# Design review: a minibinder for a Porphyromonas periplasmic binding protein

Target, a periplasmic binding protein from Porphyromonas sp. CAG:1061 (possibly a single domain): MFAEILDQREKGIAGFQQIVHNYQEALAIAANVPEEERPRVMLNTPFNDVWVLPAKQSVTASLIRDAGAIPETGEKEAGDVSHIGMEEALEKLSKADYWIGLGMATSYKELPEVLRTHAKEIRPIQLDHLYNNNAIISEAGGTAYYQEGIVRPDLILKDLIEIFHPELQEHTLYFYRHIAVE

Starting binder, 65 residues: SEEIKYNYQMFVIIQIAKNFPDDMSDDEFEKKAYEILDKFEDLSDEIKKEIVDELLEAYRKEKNQ

Here is the predicted structure of the unmutated complex.
Amino acid sequence: MFAEILDQREKGIAGFQQIVHNYQEALAIAANVPEEERPRVMLNTPFNDVWVLPAKQSVTASLIRDAGAIPETGEKEAGDVSHIGMEEALEKLSKADYWIGLGMATSYKELPEVLRTHAKEIRPIQLDHLYNNNAIISEAGGTAYYQEGIVRPDLILKDLIEIFHPELQEHTLYFYRHIAVE
Amino acid sequence: SEEIKYNYQMFVIIQIAKNFPDDMSDDEFEKKAYEILDKFEDLSDEIKKEIVDELLEAYRKEKNQ
Repeated sequence: MFAEILDQREKGIAGFQQIVHNYQEALAIAANVPEEERPRVMLNTPFNDVWVLPAKQSVTASLIRDAGAIPETGEKEAGDVSHIGMEEALEKLSKADYWIGLGMATSYKELPEVLRTHAKEIRPIQLDHLYNNNAIISEAGGTAYYQEGIVRPDLILKDLIEIFHPELQEHTLYFYRHIAVE
Repeated sequence: SEEIKYNYQMFVIIQIAKNFPDDMSDDEFEKKAYEILDKFEDLSDEIKKEIVDELLEAYRKEKNQ
């Protein structure tokens, strides 16, 4: 319920400067990850057979880079997302190490069937590296990521560092959950 | 709309954390926030003002604590 989310927020409510300092601290954790150890991260799922990829200077891309990883982005430097088709998206998935931003999926079977039939060609599925930002869902169907997360980029960054480089910190995932491949 | 505003607010917070000093005046903070947002062609001046005003309010409250 909303009250349970509020309890966590009361303990985690931080002022603006505290959020900035926390982000800088987390950024320093991943700052020295060598280029060759930075995993490739594919994003999103299709809507009407079209995939949306963020701009290079987007929030999502910035968070992934700051977490010591390489986001799959569109060609645009800033502004709106790019749209790619299923074939290009599957090619990117064949080379990715992680796949995040899985929409409303809370389990592997909730991914689009067409993608699950390509499981052998989707590297993050073969690696069991699927995560979604819906670890906390209210009874109304909202996620803490899009509510509390809008003021907590520091916590998002710590989640992503834990996902991509679990050896660098001791952090319990807050916004993200693992979607186990079955 | 609200999701769009959230994304840009978070982006400004991240850019400030990475690139600017902790001790900016309110005017410096406001100027830097607009400079960050001016890179985006899809933001109206009205939406930029809403974003900056909310961030500046949060920034000011920290200085009184």

The site was a largely nonpolar surface that included target Phe16, Val20, Tyr23, Val59, Leu63, Ile150 and Pro153, bordered by Gln17, Gln24, Asp66 and Asp80. The binder laid its first helix across this surface, while its second and third helices met target Phe16.

All structures and binding effects described here were computed predictions, not experimental findings. Each mutant was built on and compared with the parent, meaning the best design up to that point.

## The central patch and its borders

Tyr6→Phe + Ile14→Val + Gln15→Asn rendered the binder far less potent in the prediction. In the parent's first helix, Tyr6 rested on target Ile150, Ile14 fitted against target Tyr23, Leu63 and Pro153, and Gln15 grazed target Ser62. The mutant could not be placed reliably, so its contacts were unknown. The shorter valine may have underfilled the central patch, but no swap was tested alone.

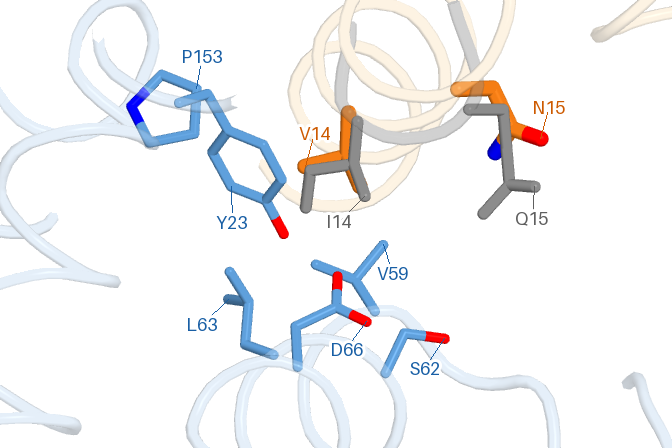
Binder Ile14→Val + Gln15→Asn, with old side chains in gray, new ones in orange, and target Tyr23, Val59, Ser62, Leu63, Asp66 and Pro153 in blue. These views use one predicted model apiece and draw its polar contacts as dashes; a bond that most other predictions lack is treated as absent in the text.

With Glu62→Ser, the parent was far outperformed in predicted binding. On the third helix, glutamate had lain along target Gly15, Phe16 and Gln17, hydrogen-bonding to the backbone of Phe16 and Gln17. Serine still touched both and kept the bond to Gln17, while the backbone of binder Asp22 gained a hydrogen bond to that same glutamine. A small neutral hydroxyl plausibly satisfied the target backbone without the cost of stripping water from a charge. This mutant became the parent.

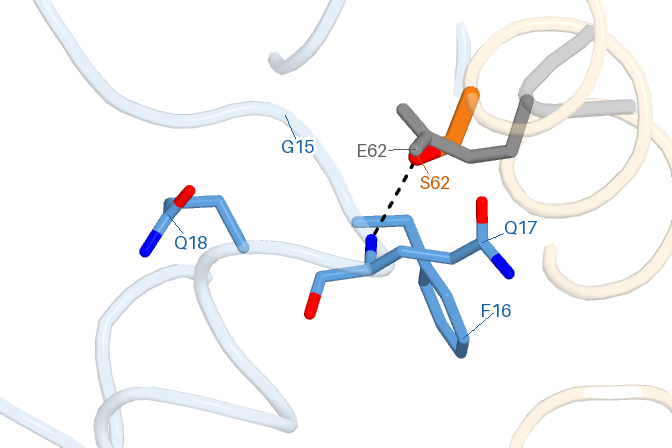
Binder Glu62→Ser beside target Gly15, Phe16, Gln17 and Gln18.

Once Tyr6→Asn + Glu41→Asp + Asp42→Asn was made, the modelled interaction was strengthened. Position 6 stayed against target Ile150, and loop position 41 had no lasting contact in either form. Binder Asp42 had sat near target Asp80, whereas the neutral asparagine only brushed target Gly79. Relief of charge repulsion was a likely contributor, though it was not isolated. All three swaps were carried forward.

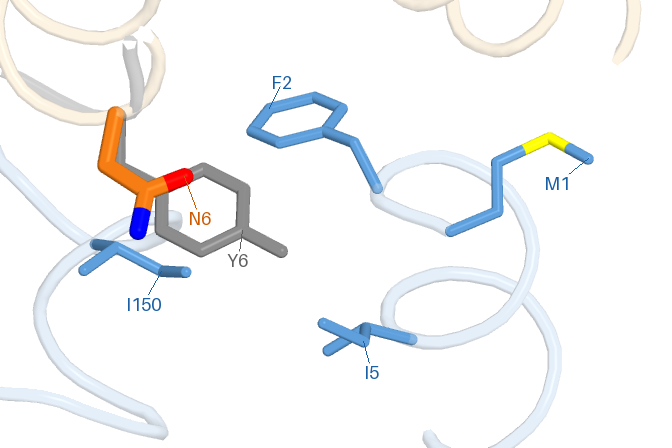
Binder Tyr6→Asn with target Met1, Phe2, Ile5 and Ile150.

Edited by Glu57→Tyr + Ser62→Leu, the binder was expected to bind far less strongly. On the third helix, Tyr57 kept a contact with target Ala3 and added a hydrogen bond to target Asp7. Leu62 leaned on target Ile13 and Phe16 but could not make serine's hydrogen bonds to the target backbone. Nearby, binder Ala58 lost target Phe16 and binder Tyr59 lost target Gln17. These losses may have outweighed the gains, which included new contacts at binder Lys18 and Asn42. The parent was retained.

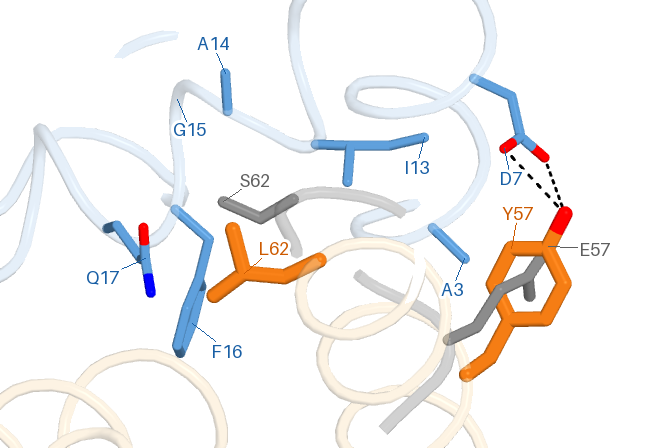
Binder Glu57→Tyr + Ser62→Leu near target Ala3, Asp7 and Ile13 through Gln17.

## The first helix along target Val59

Asn7→Gln + Met10→Ala + Lys39→Pro: predicted binding deteriorated versus the parent. Position 7 still lay against target Val59, and loop position 39 made no steady contact before or after. Met10 had reached target Val59, Ile150, Pro153 and Ile156, but alanine only skimmed Val59 and Ile150. Binder Glu54 also left target Phe2. The thinner packing was the most visible change, yet the mutant, which was dropped, could not show which swap mattered.

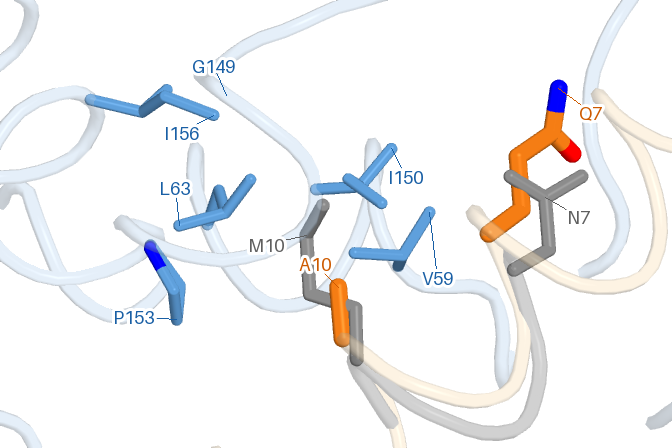
Binder Asn7→Gln + Met10→Ala facing target Val59, Leu63, Gly149, Ile150, Pro153 and Ile156.

Per the model, binding after Phe11→Tyr moved neither up nor down appreciably. The ring stayed on target Val59 and extended to Ser58, while binder Glu54 lost target Phe2. This partly polar edge seemed to tolerate a hydroxyl without rewarding it, and the parent stood.

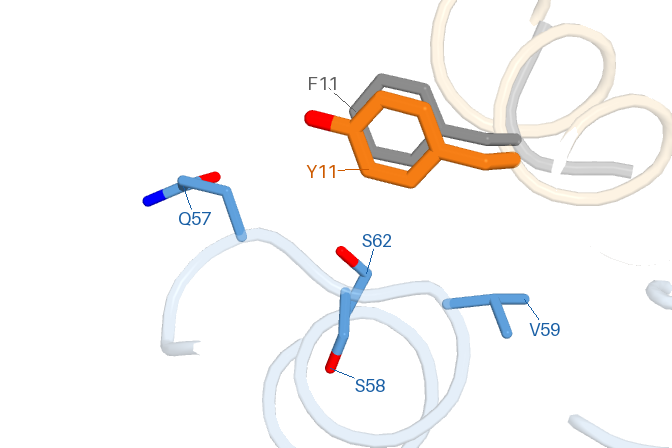
Binder Phe11→Tyr against target Gln57, Ser58, Val59 and Ser62.

Asn7→Gln + Met10→Ala rendered the binder less potent, as modelled. Gln7 only grazed target Val59 and Ile150, where asparagine had sat firmly on Val59, and Ala10 kept just a light touch on target Ile150 and Pro153. The pair was thus unfavorable even without the proline, though the share of each swap remained open. Neither was kept.

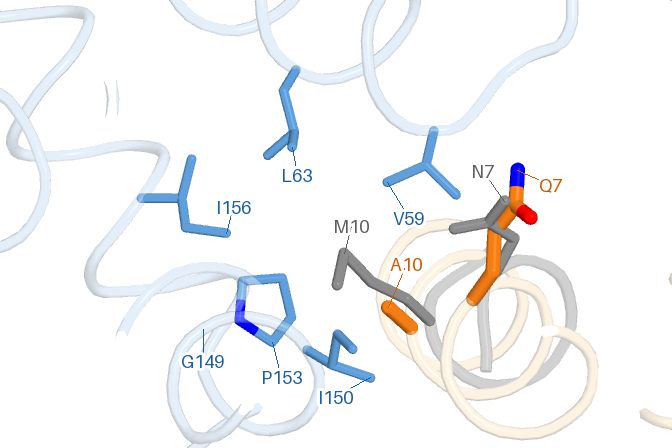
Binder Asn7→Gln + Met10→Ala with target Val59, Leu63, Gly149, Ile150, Pro153 and Ile156.

## The flanking loops and the start of the first helix

When Gln9→Lys + Phe40→His went ahead, the parent was outperformed in computed binding. In the binder loop, histidine preserved the ring's contact with target Ala78 and added a hydrogen bond to the backbone of target Gly79, which phenylalanine's side chain cannot make. Position 9 moved from target Phe2 to Val151, binder Asn6 and Met10 traded target Ile150 for Val151, binder Ile13 left target Phe2, and binder Glu3 met target Tyr146. The new bond, the reseated helix or both could have explained the gain. The pair entered the parent.

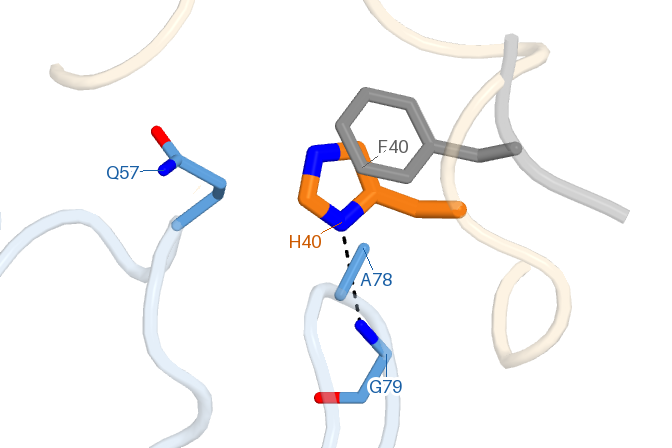
Binder Phe40→His beside target Gln57, Ala78 and Gly79.

Once Glu2→Gln + Asp22→Leu + Tyr59→Met was made, the predicted interaction was undermined. Position 2 went from brushing target Gly149 to resting on Glu148. In the loop, Leu22 met target Val20, but the backbone hydrogen bond to target Gln17 disappeared. Met59 still touched target Phe16, now without an aromatic ring. Losing the bond or the ring may have cost more than the new packing returned, and the swaps were discarded.

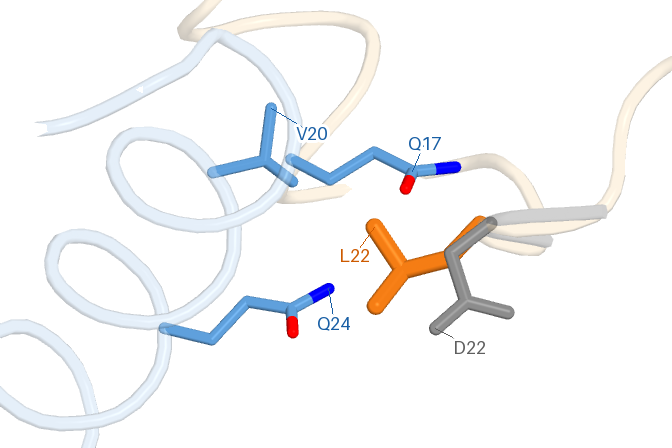
Binder Asp22→Leu near target Gln17, Val20 and Gln24.

Edited by Asn7→Gln alone, the binder was predicted to bind less strongly. Glutamine still contacted target Val59, but binder Glu3 lost target Tyr146, and binder Asn6 and Lys9 left target Val151, with Asn6 returning to Ile150. The extra methylene apparently nudged the helix from its seat, and it may also have contributed to the earlier declines involving this swap. Asn7 stayed.

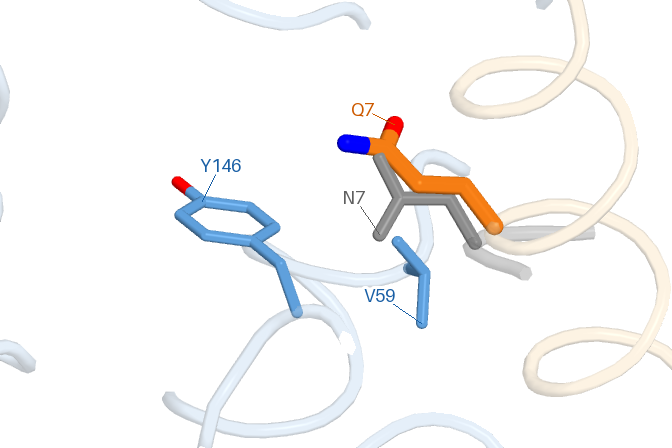
Binder Asn7→Gln with target Val59 and Tyr146.

Met10→Ala by itself: computed binding held about steady versus the parent. Alanine retained target Pro153 but gave up Val59, Val151 and Ile156, and the contacts did not explain why that cost so little. This pointed toward Gln7 as the liability in the earlier pair, although the parent had since changed. Met10 was retained.

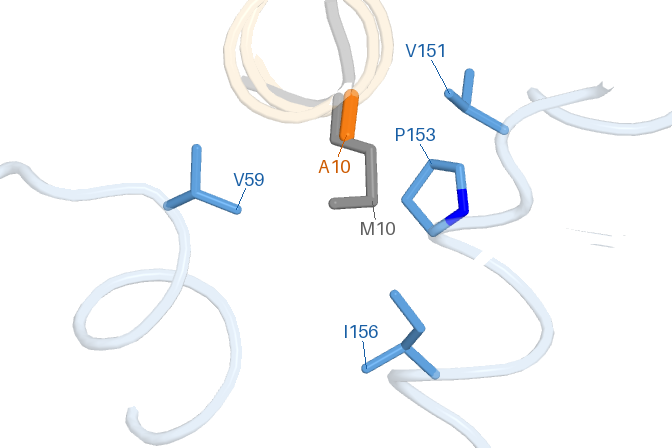
Binder Met10→Ala among target Val59, Val151, Pro153 and Ile156.

Per the model, binding moved upward after Phe11→Tyr + Lys39→Pro + Asn42→His. Tyr11 covered target Gln57, Ser58 and Val59 just as phenylalanine had. Pro39 skimmed target Gly79 as well as Ala78, and His42 extended its position's contact from target Gly79 to Asp80, while binder Lys9 stopped packing against target Val151. Because tyrosine alone had been neutral in an earlier parent, the loop swaps seemed the likelier source: proline can stiffen a loop, and histidine can sit comfortably beside an acid. All three were adopted.

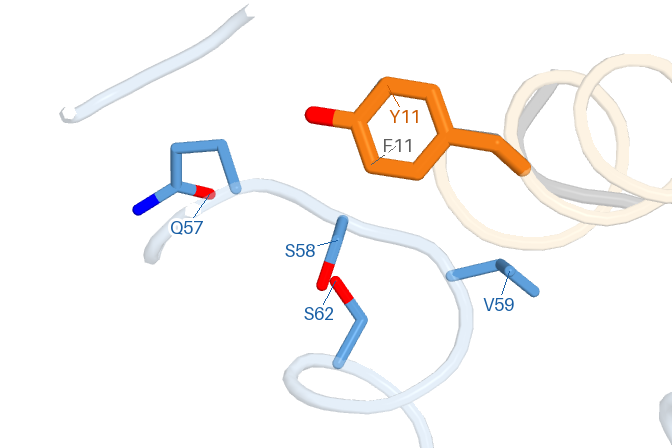
Binder Phe11→Tyr alongside target Gln57, Ser58, Val59 and Ser62.

Glu3→Asp + Phe29→Gln + His42→Lys left the binder far less potent in the prediction. Each position lost its footing: 3 on target Tyr146, 29 on target Phe16, and 42 on target Gly79 and Asp80, despite lysine's complementary charge. Binder Asn6 and Met10 slid from target Val151 to Ile150, and binder Lys9 lost a hydrogen bond to the backbone of target Gly149. Removing the second helix's aromatic partner for Phe16 was one plausible cause among several. The parent was unchanged.

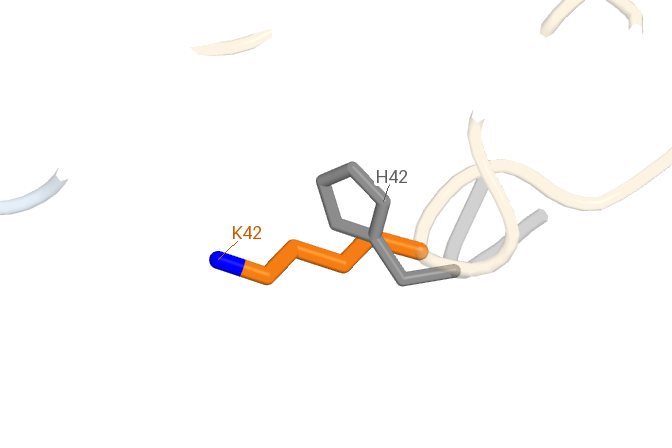
Binder His42→Lys, with the old binder laid onto the new pose and no target residue near enough to draw.

## Around target Phe16

With Ile13→Arg in place, the parent remained by far the better predicted binder. On the first helix, isoleucine had bridged target Phe16 and Pro153, whereas arginine touched Phe16 and Val151. Binder Asn6 and Met10 lost target Val151, and Lys9 lost its bond to target Gly149. New contacts from binder Asn6 to target Ile150 and binder Lys18 to target Tyr23 did not compensate. A long, charged side chain probably fitted poorly in this nonpolar spot, and the swap was dropped.

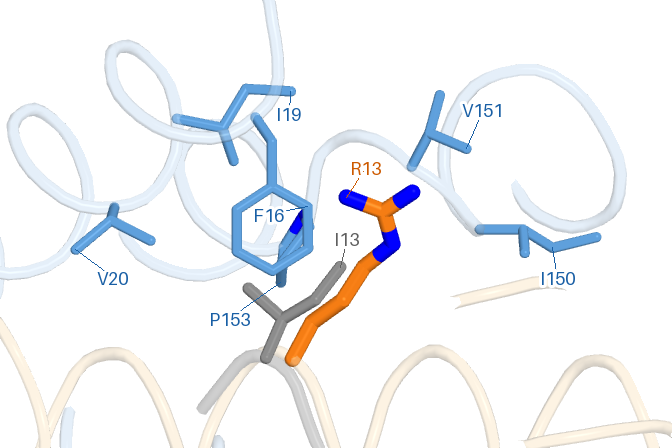
Binder Ile13→Arg among target Phe16, Ile19, Val20, Ile150, Val151 and Pro153.

Once Glu3→Val + Asn7→Met + Ser62→Phe was made, the modelled interaction was severely undermined. The binder took a different pose. Val3 left target Tyr146 for Tyr23, Ser62, Leu63 and Pro153, and Met7 left target Val59 for Phe16, Ile19, Val20, Tyr23 and Pro153. Binder Phe62, lacking serine's hydrogen bond, landed on target Phe2 and Leu6. The new nonpolar residues may have competed for the central patch just as a polar anchor was removed. None was kept.

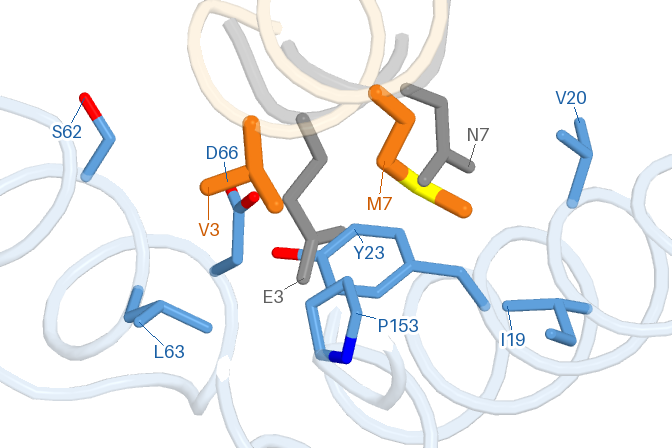
Binder Glu3→Val + Asn7→Met, with the old binder laid onto the new pose, near target Ile19, Val20, Tyr23, Ser62, Leu63, Asp66 and Pro153.

## The whole interface

The best design carried Tyr6→Asn + Gln9→Lys + Phe11→Tyr + Lys39→Pro + Phe40→His + Glu41→Asp + Asp42→His + Glu62→Ser. It was predicted to bind far better than the start, with a confidently modelled interface.

Final binder: SEEIKNNYKMYVIIQIAKNFPDDMSDDEFEKKAYEILDPHDHLSDEIKKEIVDELLEAYRKSKNQ

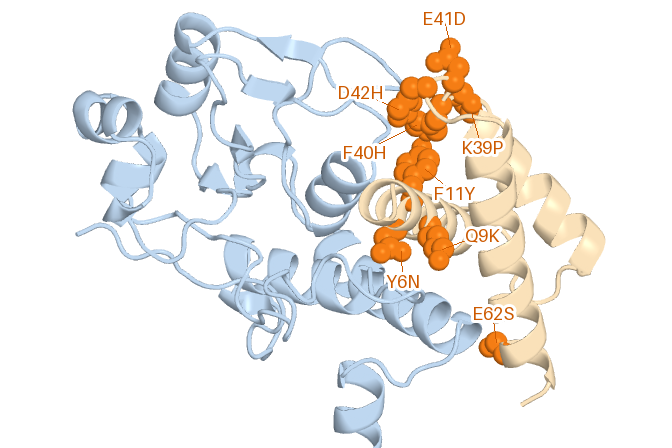
The final complex, with the target in pale blue, the binder in pale orange and side chains that differ from the start as orange spheres.

The predictions favored a nonpolar core, with binder Ile13, Ile14 and Ala17 on the central patch and binder Phe29, Ala58 and Tyr59 around target Phe16. The salt bridge from binder Lys18 to target Asp66 was present at start and finish but never tested. At the edges, they favored a small hydrogen-bonding serine at binder position 62, a compact asparagine at 7, and a loop with histidines at 40 and 42 facing target Ala78 through Asp80. Position 10 tolerated alanine, and position 11 took phenylalanine or tyrosine.

Single swaps argued against arginine at 13 and glutamine at 7. Combined swaps argued, less certainly, against bulky nonpolar residues at 62, an acid at 42, a smaller side chain at 14, a polar one at 29, and added hydrophobics at 3 and 7.